Designing a minibinder against a Mog1p/PsbP-like protein from Ustilaginomycotina

Target: MSETRDLFGGAITAQFPTGFLDASQLRQVPDNQEVLIRNDSDVSCIIEVLQLATEEGAGQDLDKAIRFHFGSLAHDNSASSSNIESVRHLEPAPSTVQHEEPAPTPRPSLLVGTQVIKKFGKATEPDDLVRIRLALWRLEGKSVDLVMSLNEPLPRGTAAEAAPSADLDAAFEQAAASLKIRDWSLFA

Starting binder: MLSYSGFRSEYARQLFLAFRLLIYLRELEANGEEIDEEEIREEFEDLDDETFDRVLSFFRRQAR

Here is the predicted structure of the unmutated complex.
Amino acid sequence: MSETRDLFGGAITAQFPTGFLDASQLRQVPDNQEVLIRNDSDVSCIIEVLQLATEEGAGQDLDKAIRFHFGSLAHDNSASSSNIESVRHLEPAPSTVQHEEPAPTPRPSLLVGTQVIKKFGKATEPDDLVRIRLALWRLEGKSVDLVMSLNEPLPRGTAAEAAPSADLDAAFEQAAASLKIRDWSLFA
Amino acid sequence: MLSYSGFRSEYARQLFLAFRLLIYLRELEANGEEIDEEEIREEFEDLDDETFDRVLSFFRRQAR
Repeated sequence: MSETRDLFGGAITAQFPTGFLDASQLRQVPDNQEVLIRNDSDVSCIIEVLQLATEEGAGQDLDKAIRFHFGSLAHDNSASSSNIESVRHLEPAPSTVQHEEPAPTPRPSLLVGTQVIKKFGKATEPDDLVRIRLALWRLEGKSVDLVMSLNEPLPRGTAAEAAPSADLDAAFEQAAASLKIRDWSLFA
Repeated sequence: MLSYSGFRSEYARQLFLAFRLLIYLRELEANGEEIDEEEIREEFEDLDDETFDRVLSFFRRQAR
């Protein structure tokens, strides 16, 4: 079951399965982020408004841009290793709308990868293997990268046998494909 | 770019602890156990007091 969620006061919407809690109910979140946590697990989804990345060729190449963001996340997480499993770019949907509207929401790039990170930075804890699904919307006219990550911690002792989480794959793709910018003044 | 990086690490840690507290409170309720706020706060000492209070308030509204 899915629902349309308001993000950033409704300036952005996306469809998510039910069962995600808005983390701002538990802790104040930064104003450039929306953070959702799934009620029944350690799965989180973070939507961030970031400055457009131009490093390492990201300014000219969508593939390099999403790979740059994945690497930046690995740095932020102090990951001991990381691996990119796939990168793809969603194609534009056919348009049937004839009215002039605010600029349409671009189609995102998608990446799936893993990172090995210390849970909460504590050296005494075992490393976690985290599957990260990443989506990137390049809003070049606003000099903004909109980034969504779905973080799925995998148990290290059993992670080698873990099958892909088909329900999380579907949920992420639905959220990414349905995301719509309703109010571009968010990016002033 | 750097303005967001350190924020992710500590922010994620506090949020994960907040969620663990919520699960723990729900387990106590499901088992019919008494919620001893002082004892639980000691067990979750790494969670800042403001966040702890928010989670407990949220739990009590949802438990009704």

All structures and outcomes here are computed, so each verdict reflects a predicted interface and never a laboratory measurement.

What does F7W/F58Y do, enlarging aromatic residues in the binder's opening loop and third helix?

Result: predicted affinity is essentially unchanged. Neither the starting design nor the variant settles into a reliable binding position, so there are no contacts to compare. The starting design remains the reference.

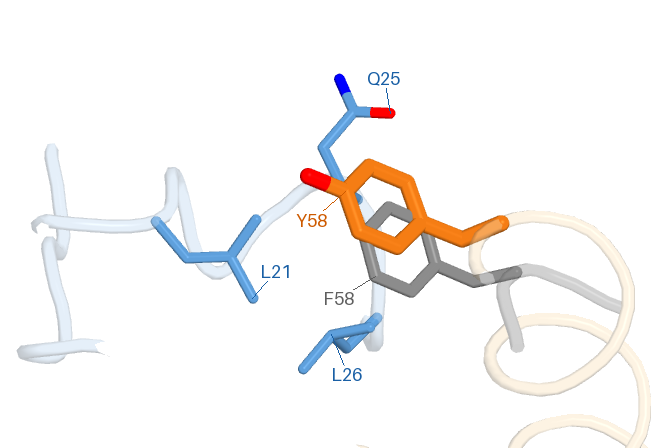
F58Y beside target L21, Q25 and L26, with the old side chain in gray, the new one in orange and target residues in blue. The close-ups each come from a single predicted structure, whose polar contacts are dashed; the text follows the consensus of the predictions, so the two can differ.

What about Y11K/V55A/F58D, which puts charges in place of aromatic rings in helices 1 and 3 and shortens a valine?

Result: predicted affinity decreases. The binder's placement is still uncertain, so contacts cannot explain the drop, though removing so much hydrophobic surface may contribute. The reference stays.

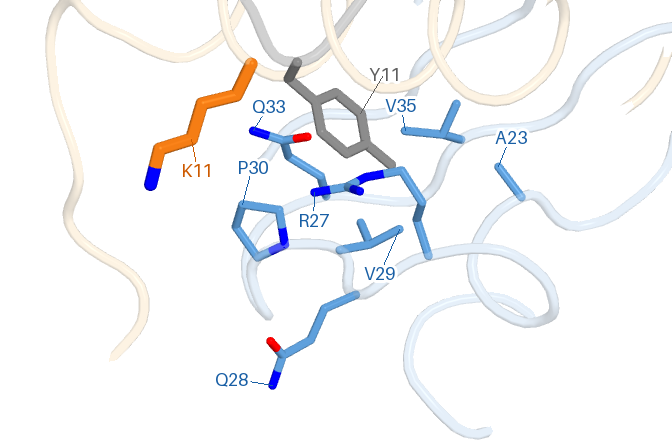
Y11K with target A23, R27, Q28, V29, P30, Q33 and V35.

How does the binder respond to A12M/F19R/I23M, all in helix 1?

Result: predicted affinity increases sharply. A well-defined complex now appears. Binder R19 lies against target I37, N39 and S41, hydrogen bonds to the backbone of target S41 and forms a salt bridge with target D42. Binder M23 rests on target N39, while binder M12 only grazes target S44 and F120.

Arginine suits this spot, since its long stem can cover a hydrophobic strand residue while its charged tip meets a polar, acidic loop. That makes it a plausible driver, but the substitutions are not tested separately. All three enter the reference.

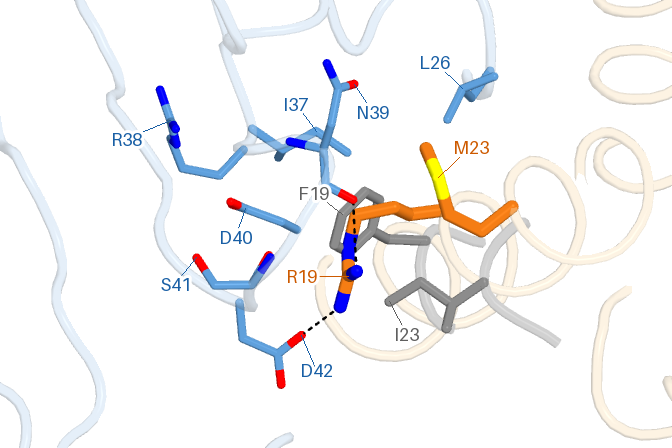
F19R and I23M with target L26, I37 and the stretch from R38 to D42.

What follows from R19M/F58P, in helices 1 and 3?

Result: there is a large decrease in predicted affinity. The binder no longer has a dependable position. Methionine cannot reproduce the salt bridge that binder R19 makes with target D42. Proline removes the ring of binder F58, which covers target L21, Q25 and L26, and may also distort helix 3. Either could be responsible, and neither is kept.

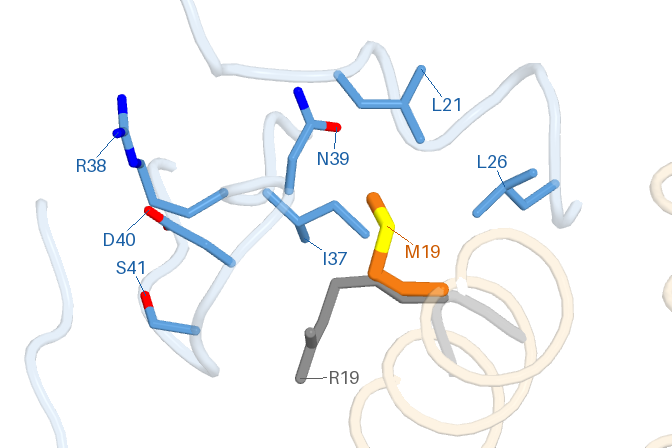
R19M, overlaid on the reference pose, with target L21, L26 and I37 through S41.

Now take Y4F/F58M, removing a hydroxyl in the opening loop and a ring in helix 3. What happens?

Result: predicted affinity decreases. Binder Y4 hydrogen bonds to target H69 and lies against target E48, L50, S72, L73 and D76, whereas F4 merely brushes target Q33 and D76. Binder M58 keeps target Q25 but loses L21 and L26. The salt bridge from binder R20 to target D42 also goes, as does the contact of binder M23 with target N39. With losses so scattered, the blame cannot be placed on one substitution. The reference stands.

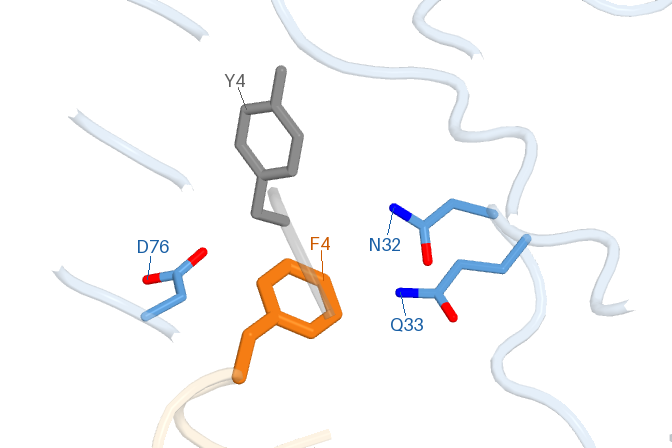
Y4F near target N32, Q33 and D76, with the old binder overlaid on the new pose.

How does Q14Y/V55L fare, with larger side chains in helices 1 and 3?

Result: predicted affinity falls steeply. No convincing complex remains. In the reference, binder Q14 rests on target R27 and binder V55 on target L26. Extra bulk may crowd these neighboring target residues, though the pair does not reveal which substitution matters. Both are dropped.

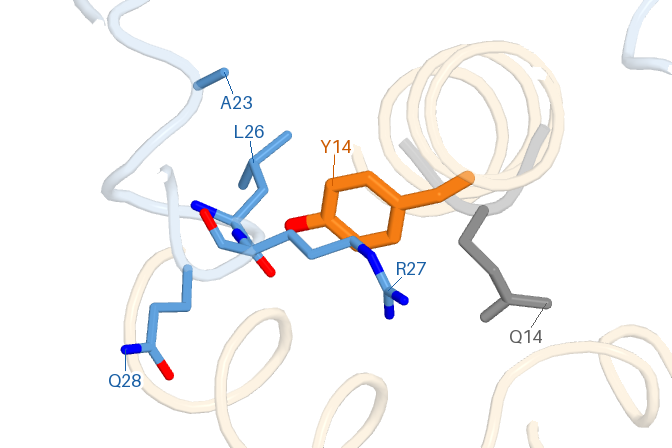
Q14Y, overlaid on the reference pose, with target A23, L26, R27 and Q28.

What is the effect of S3M/S9D in the opening loop?

Result: predicted affinity holds about level. Binder S3 has no consistent partner, and M3 just reaches target E48 and L50. Binder position 9 skims target F120 as either serine or aspartate. Both positions appear peripheral. Binder F16 and M23 lose their contacts with target F120 and N39, respectively, at little apparent cost. The reference is unchanged.

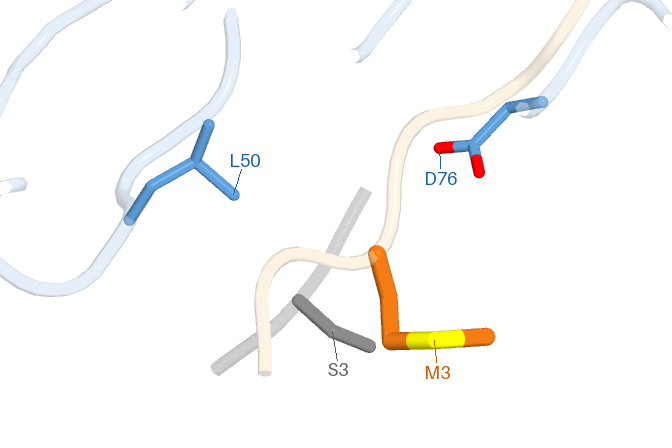
S3M with target L50 and D76.

Consider L15I/V55T, a leucine isomer in helix 1 and a hydroxyl in helix 3. Which way does the prediction move?

Result: predicted affinity increases greatly. Binder I15 keeps leucine's contacts with target A23 and I37 and trades target L26 for R27. Binder T55 still rests on target L26 and adds a hydrogen bond to its backbone. Threonine is about the size of valine, so it can offer a polar group without demanding room.

Elsewhere, binder S5 gains contact with target I46 and a backbone hydrogen bond to target E48. Binder Y11 gains target P30 but gives up a hydrogen bond to the backbone of target Q28, and binder F16 leaves target F120. The gain may come from this broader reseating, and it belongs to the pair. Both join the reference.

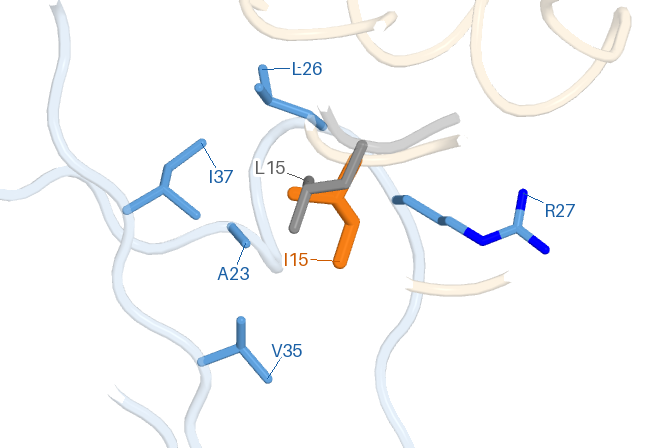
L15I with target A23, L26, R27, V35 and I37.

What comes of R19K/R20Y, replacing adjacent arginines in helix 1?

Result: there is no appreciable change in predicted affinity. Binder K19 retains the contact with target I37 and the salt bridge with target D42, and hydrogen bonds to the backbone of target R38 and S41. Binder Y20 replaces arginine's salt bridge to target D42 with a hydrogen bond. Lysine seems able to do arginine's job at position 19, and position 20 appears not to need a charge. The reference keeps both arginines.

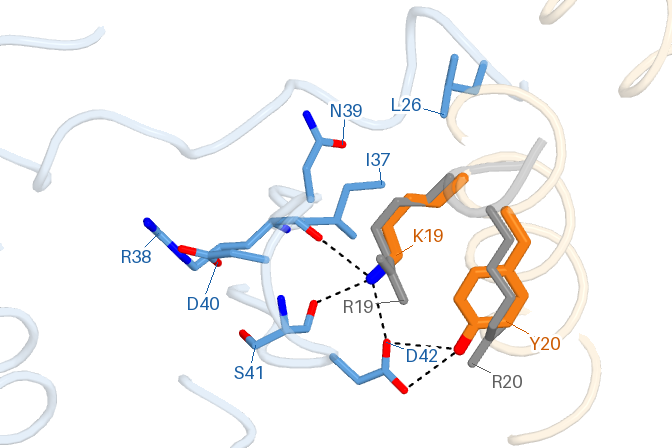
R19K and R20Y with target L26 and I37 through D42.

And M1L/F58M, at the binder's N-terminus and in helix 3?

Result: predicted affinity decreases heavily. Binder position 1 stays at the fringe, near target Q51. Binder M58 touches target L21 and Q25 but loses L26, and binder T55 loses its hydrogen bond to that residue's backbone. Binder R20 also comes close to the like-charged target K119. Both rounds containing F58M lose ground and lose contact between position 58 and target L26, suggesting that a broad ring covers this patch better than a flexible chain. Neither substitution is retained.

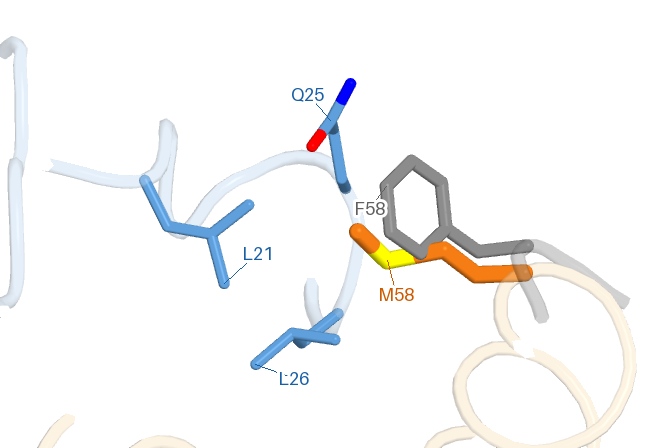
F58M with target L21, Q25 and L26.

What does G6T/T51D bring, with a branched residue in the opening loop and an acid in helix 3?

Result: a decrease in predicted affinity. Binder D51 turns threonine's hydrogen bond with target R27 into a salt bridge, which looks attractive. However, binder T6 makes only glancing contacts, binder Y4 loses its hydrogen bond to target H69, and binder S5 leaves target I46 and E48. Replacing a flexible glycine may reshape the loop, or an exposed salt bridge may repay little of the cost of shedding water. The reference remains.

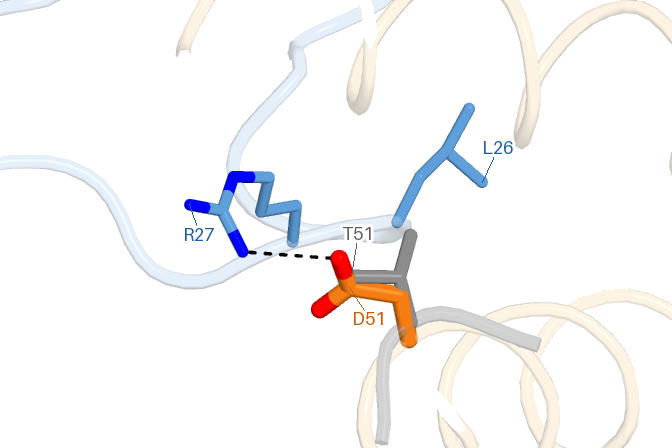
T51D with target L26 and R27.

What happens when Y4F/R19M brings together two substitutions from earlier rounds?

Result: predicted affinity drops by a wide margin. Binder F4 touches target E48 in place of tyrosine's patch around target H69 and D76. Binder M19 lies against target L21, I37 and N39, but the backbone hydrogen bonds and the salt bridge to target D42 are gone. Binder T55 also loses its hydrogen bond to target L26. Since lysine is tolerated at position 19 and methionine appears in two large declines, positive charge probably matters there. The variant is set aside.

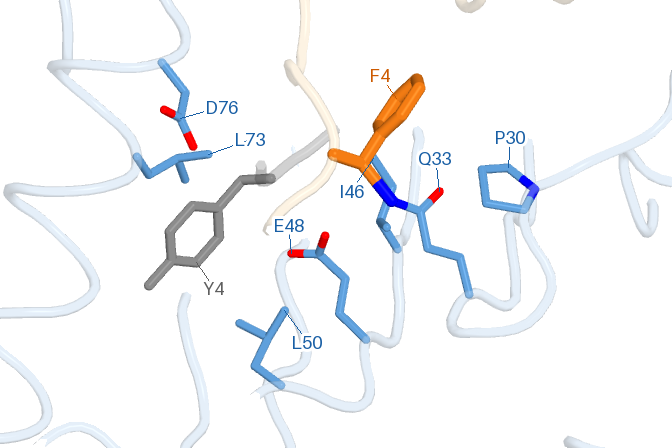
Y4F with target P30, Q33, I46, E48, L50, L73 and D76.

How about R26M/T55F, making positions in helices 1 and 3 more hydrophobic?

Result: the decrease in predicted affinity is large. The binder's placement becomes unreliable. Binder R26 has only a faint contact with target N39 to lose, whereas binder T55 sits against target L26 and bonds to its backbone. Phenylalanine lacks the hydroxyl and needs much more space. Together with the V55L round, this suggests a size limit at position 55, although neither change is tested alone. The reference holds.

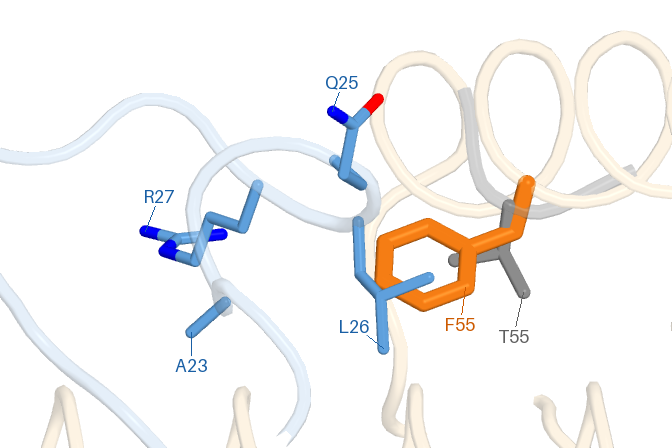
T55F, overlaid on the reference pose, with target A23, Q25, L26 and R27.

Where does L2S/Q14F/R19K lead, changing the opening loop and helix 1?

Result: predicted affinity stays about the same. Binder S2 gives up leucine's marginal contact with target L50, binder F14 rests on target R27 as glutamine does, and binder K19 again pairs with target D42. Binder R8 gains a salt bridge to target E48 while binder S5 loses its contacts there. A ring evidently can fit at position 14, which hints that V55L was the more damaging half of Q14Y/V55L. Nothing is carried forward.

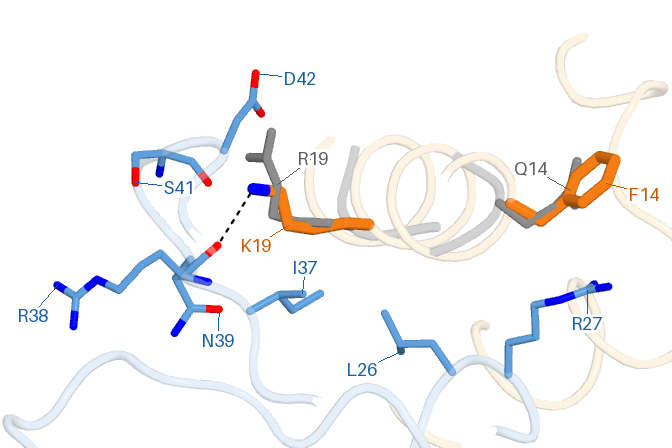
R19K and Q14F with target L26, R27, I37, R38, N39, S41 and D42.

What of Y4N/R13E, a smaller polar residue in the opening loop and a charge reversal in helix 1?

Result: predicted affinity increases. Binder N4 only brushes target Q33 and D76, giving up tyrosine's extensive packing and its hydrogen bond to target H69. Binder E13 has less contact with target F120 than arginine does, and binder S5 leaves target I46 and E48. These contacts do not explain the gain. Glutamate might suit the nearby target K118 and K119 better, but that is conjecture. Tyrosine at position 4 proves dispensable here, so its loss alone is an unlikely explanation for the Y4F rounds. Both substitutions enter the reference.

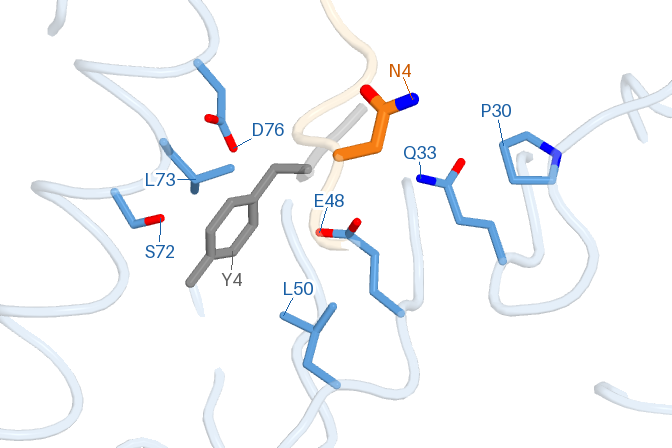
Y4N with target P30, Q33, E48, L50, S72, L73 and D76.

What do we get from F7M/D48W, in the opening loop and the loop before helix 3?

Result: predicted affinity decreases. Binder M7 keeps target I117 and V130, exchanges target P153 for N151 and adds a backbone hydrogen bond to target N77. Binder W48 scarcely reaches target R27, with which aspartate forms a salt bridge. Binder R8 also loses its hold on target K118, K119 and F120. Both the ring and the acid may be useful, though their effects cannot be separated. The reference is retained.

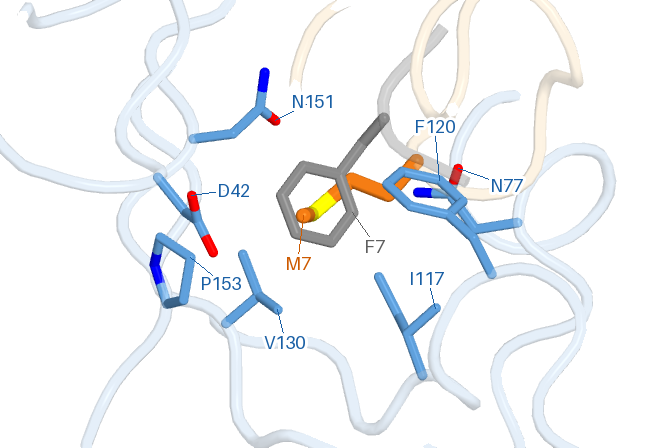
F7M with target D42, N77, I117, F120, V130, N151 and P153.

The best design overall carries Y4N/A12M/R13E/L15I/F19R/I23M/V55T, and it has a confidently modelled interface and far higher predicted affinity than the start.

Final binder: MLSNSGFRSEYMEQIFLARRLLMYLRELEANGEEIDEEEIREEFEDLDDETFDRTLSFFRRQAR

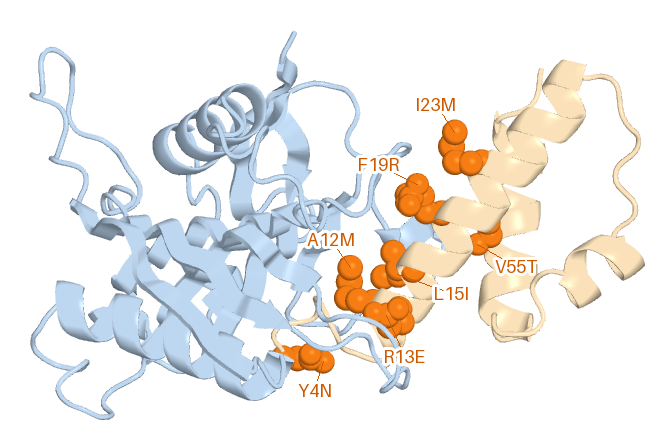
The final complex, with the target in pale blue, the binder in pale orange and side chains that differ from the start as orange spheres.

What, then, does this target want? Bearing in mind that every substitution is tested in company, the predictions favor a long, positively charged residue at binder position 19, arginine or lysine, lying across target I37 and reaching target D42. Beside it, they favor hydrophobic packing along helix 1, with binder M12 on target V35 and I46 and binder I15 on target A23, R27 and I37.

Around target L26, the predictions favor a compact residue at binder position 55, with threonine in the best design, and phenylalanine at position 58. Target R27 is met by binder Y11, Q14, D48, T51 and R54, a largely polar set. In the opening loop, binder F7 covers target I117, V130 and P153, while binder R8 pairs with target D128 and bonds to the backbone of target K118 and K119.

Binder positions 2, 3, 9, 14 and 20 appear more forgiving. The predictions argue against a neutral residue at 19, extra bulk at 55, loss of the ring at 58, and assuming that an added salt bridge or more contacts must make a better design.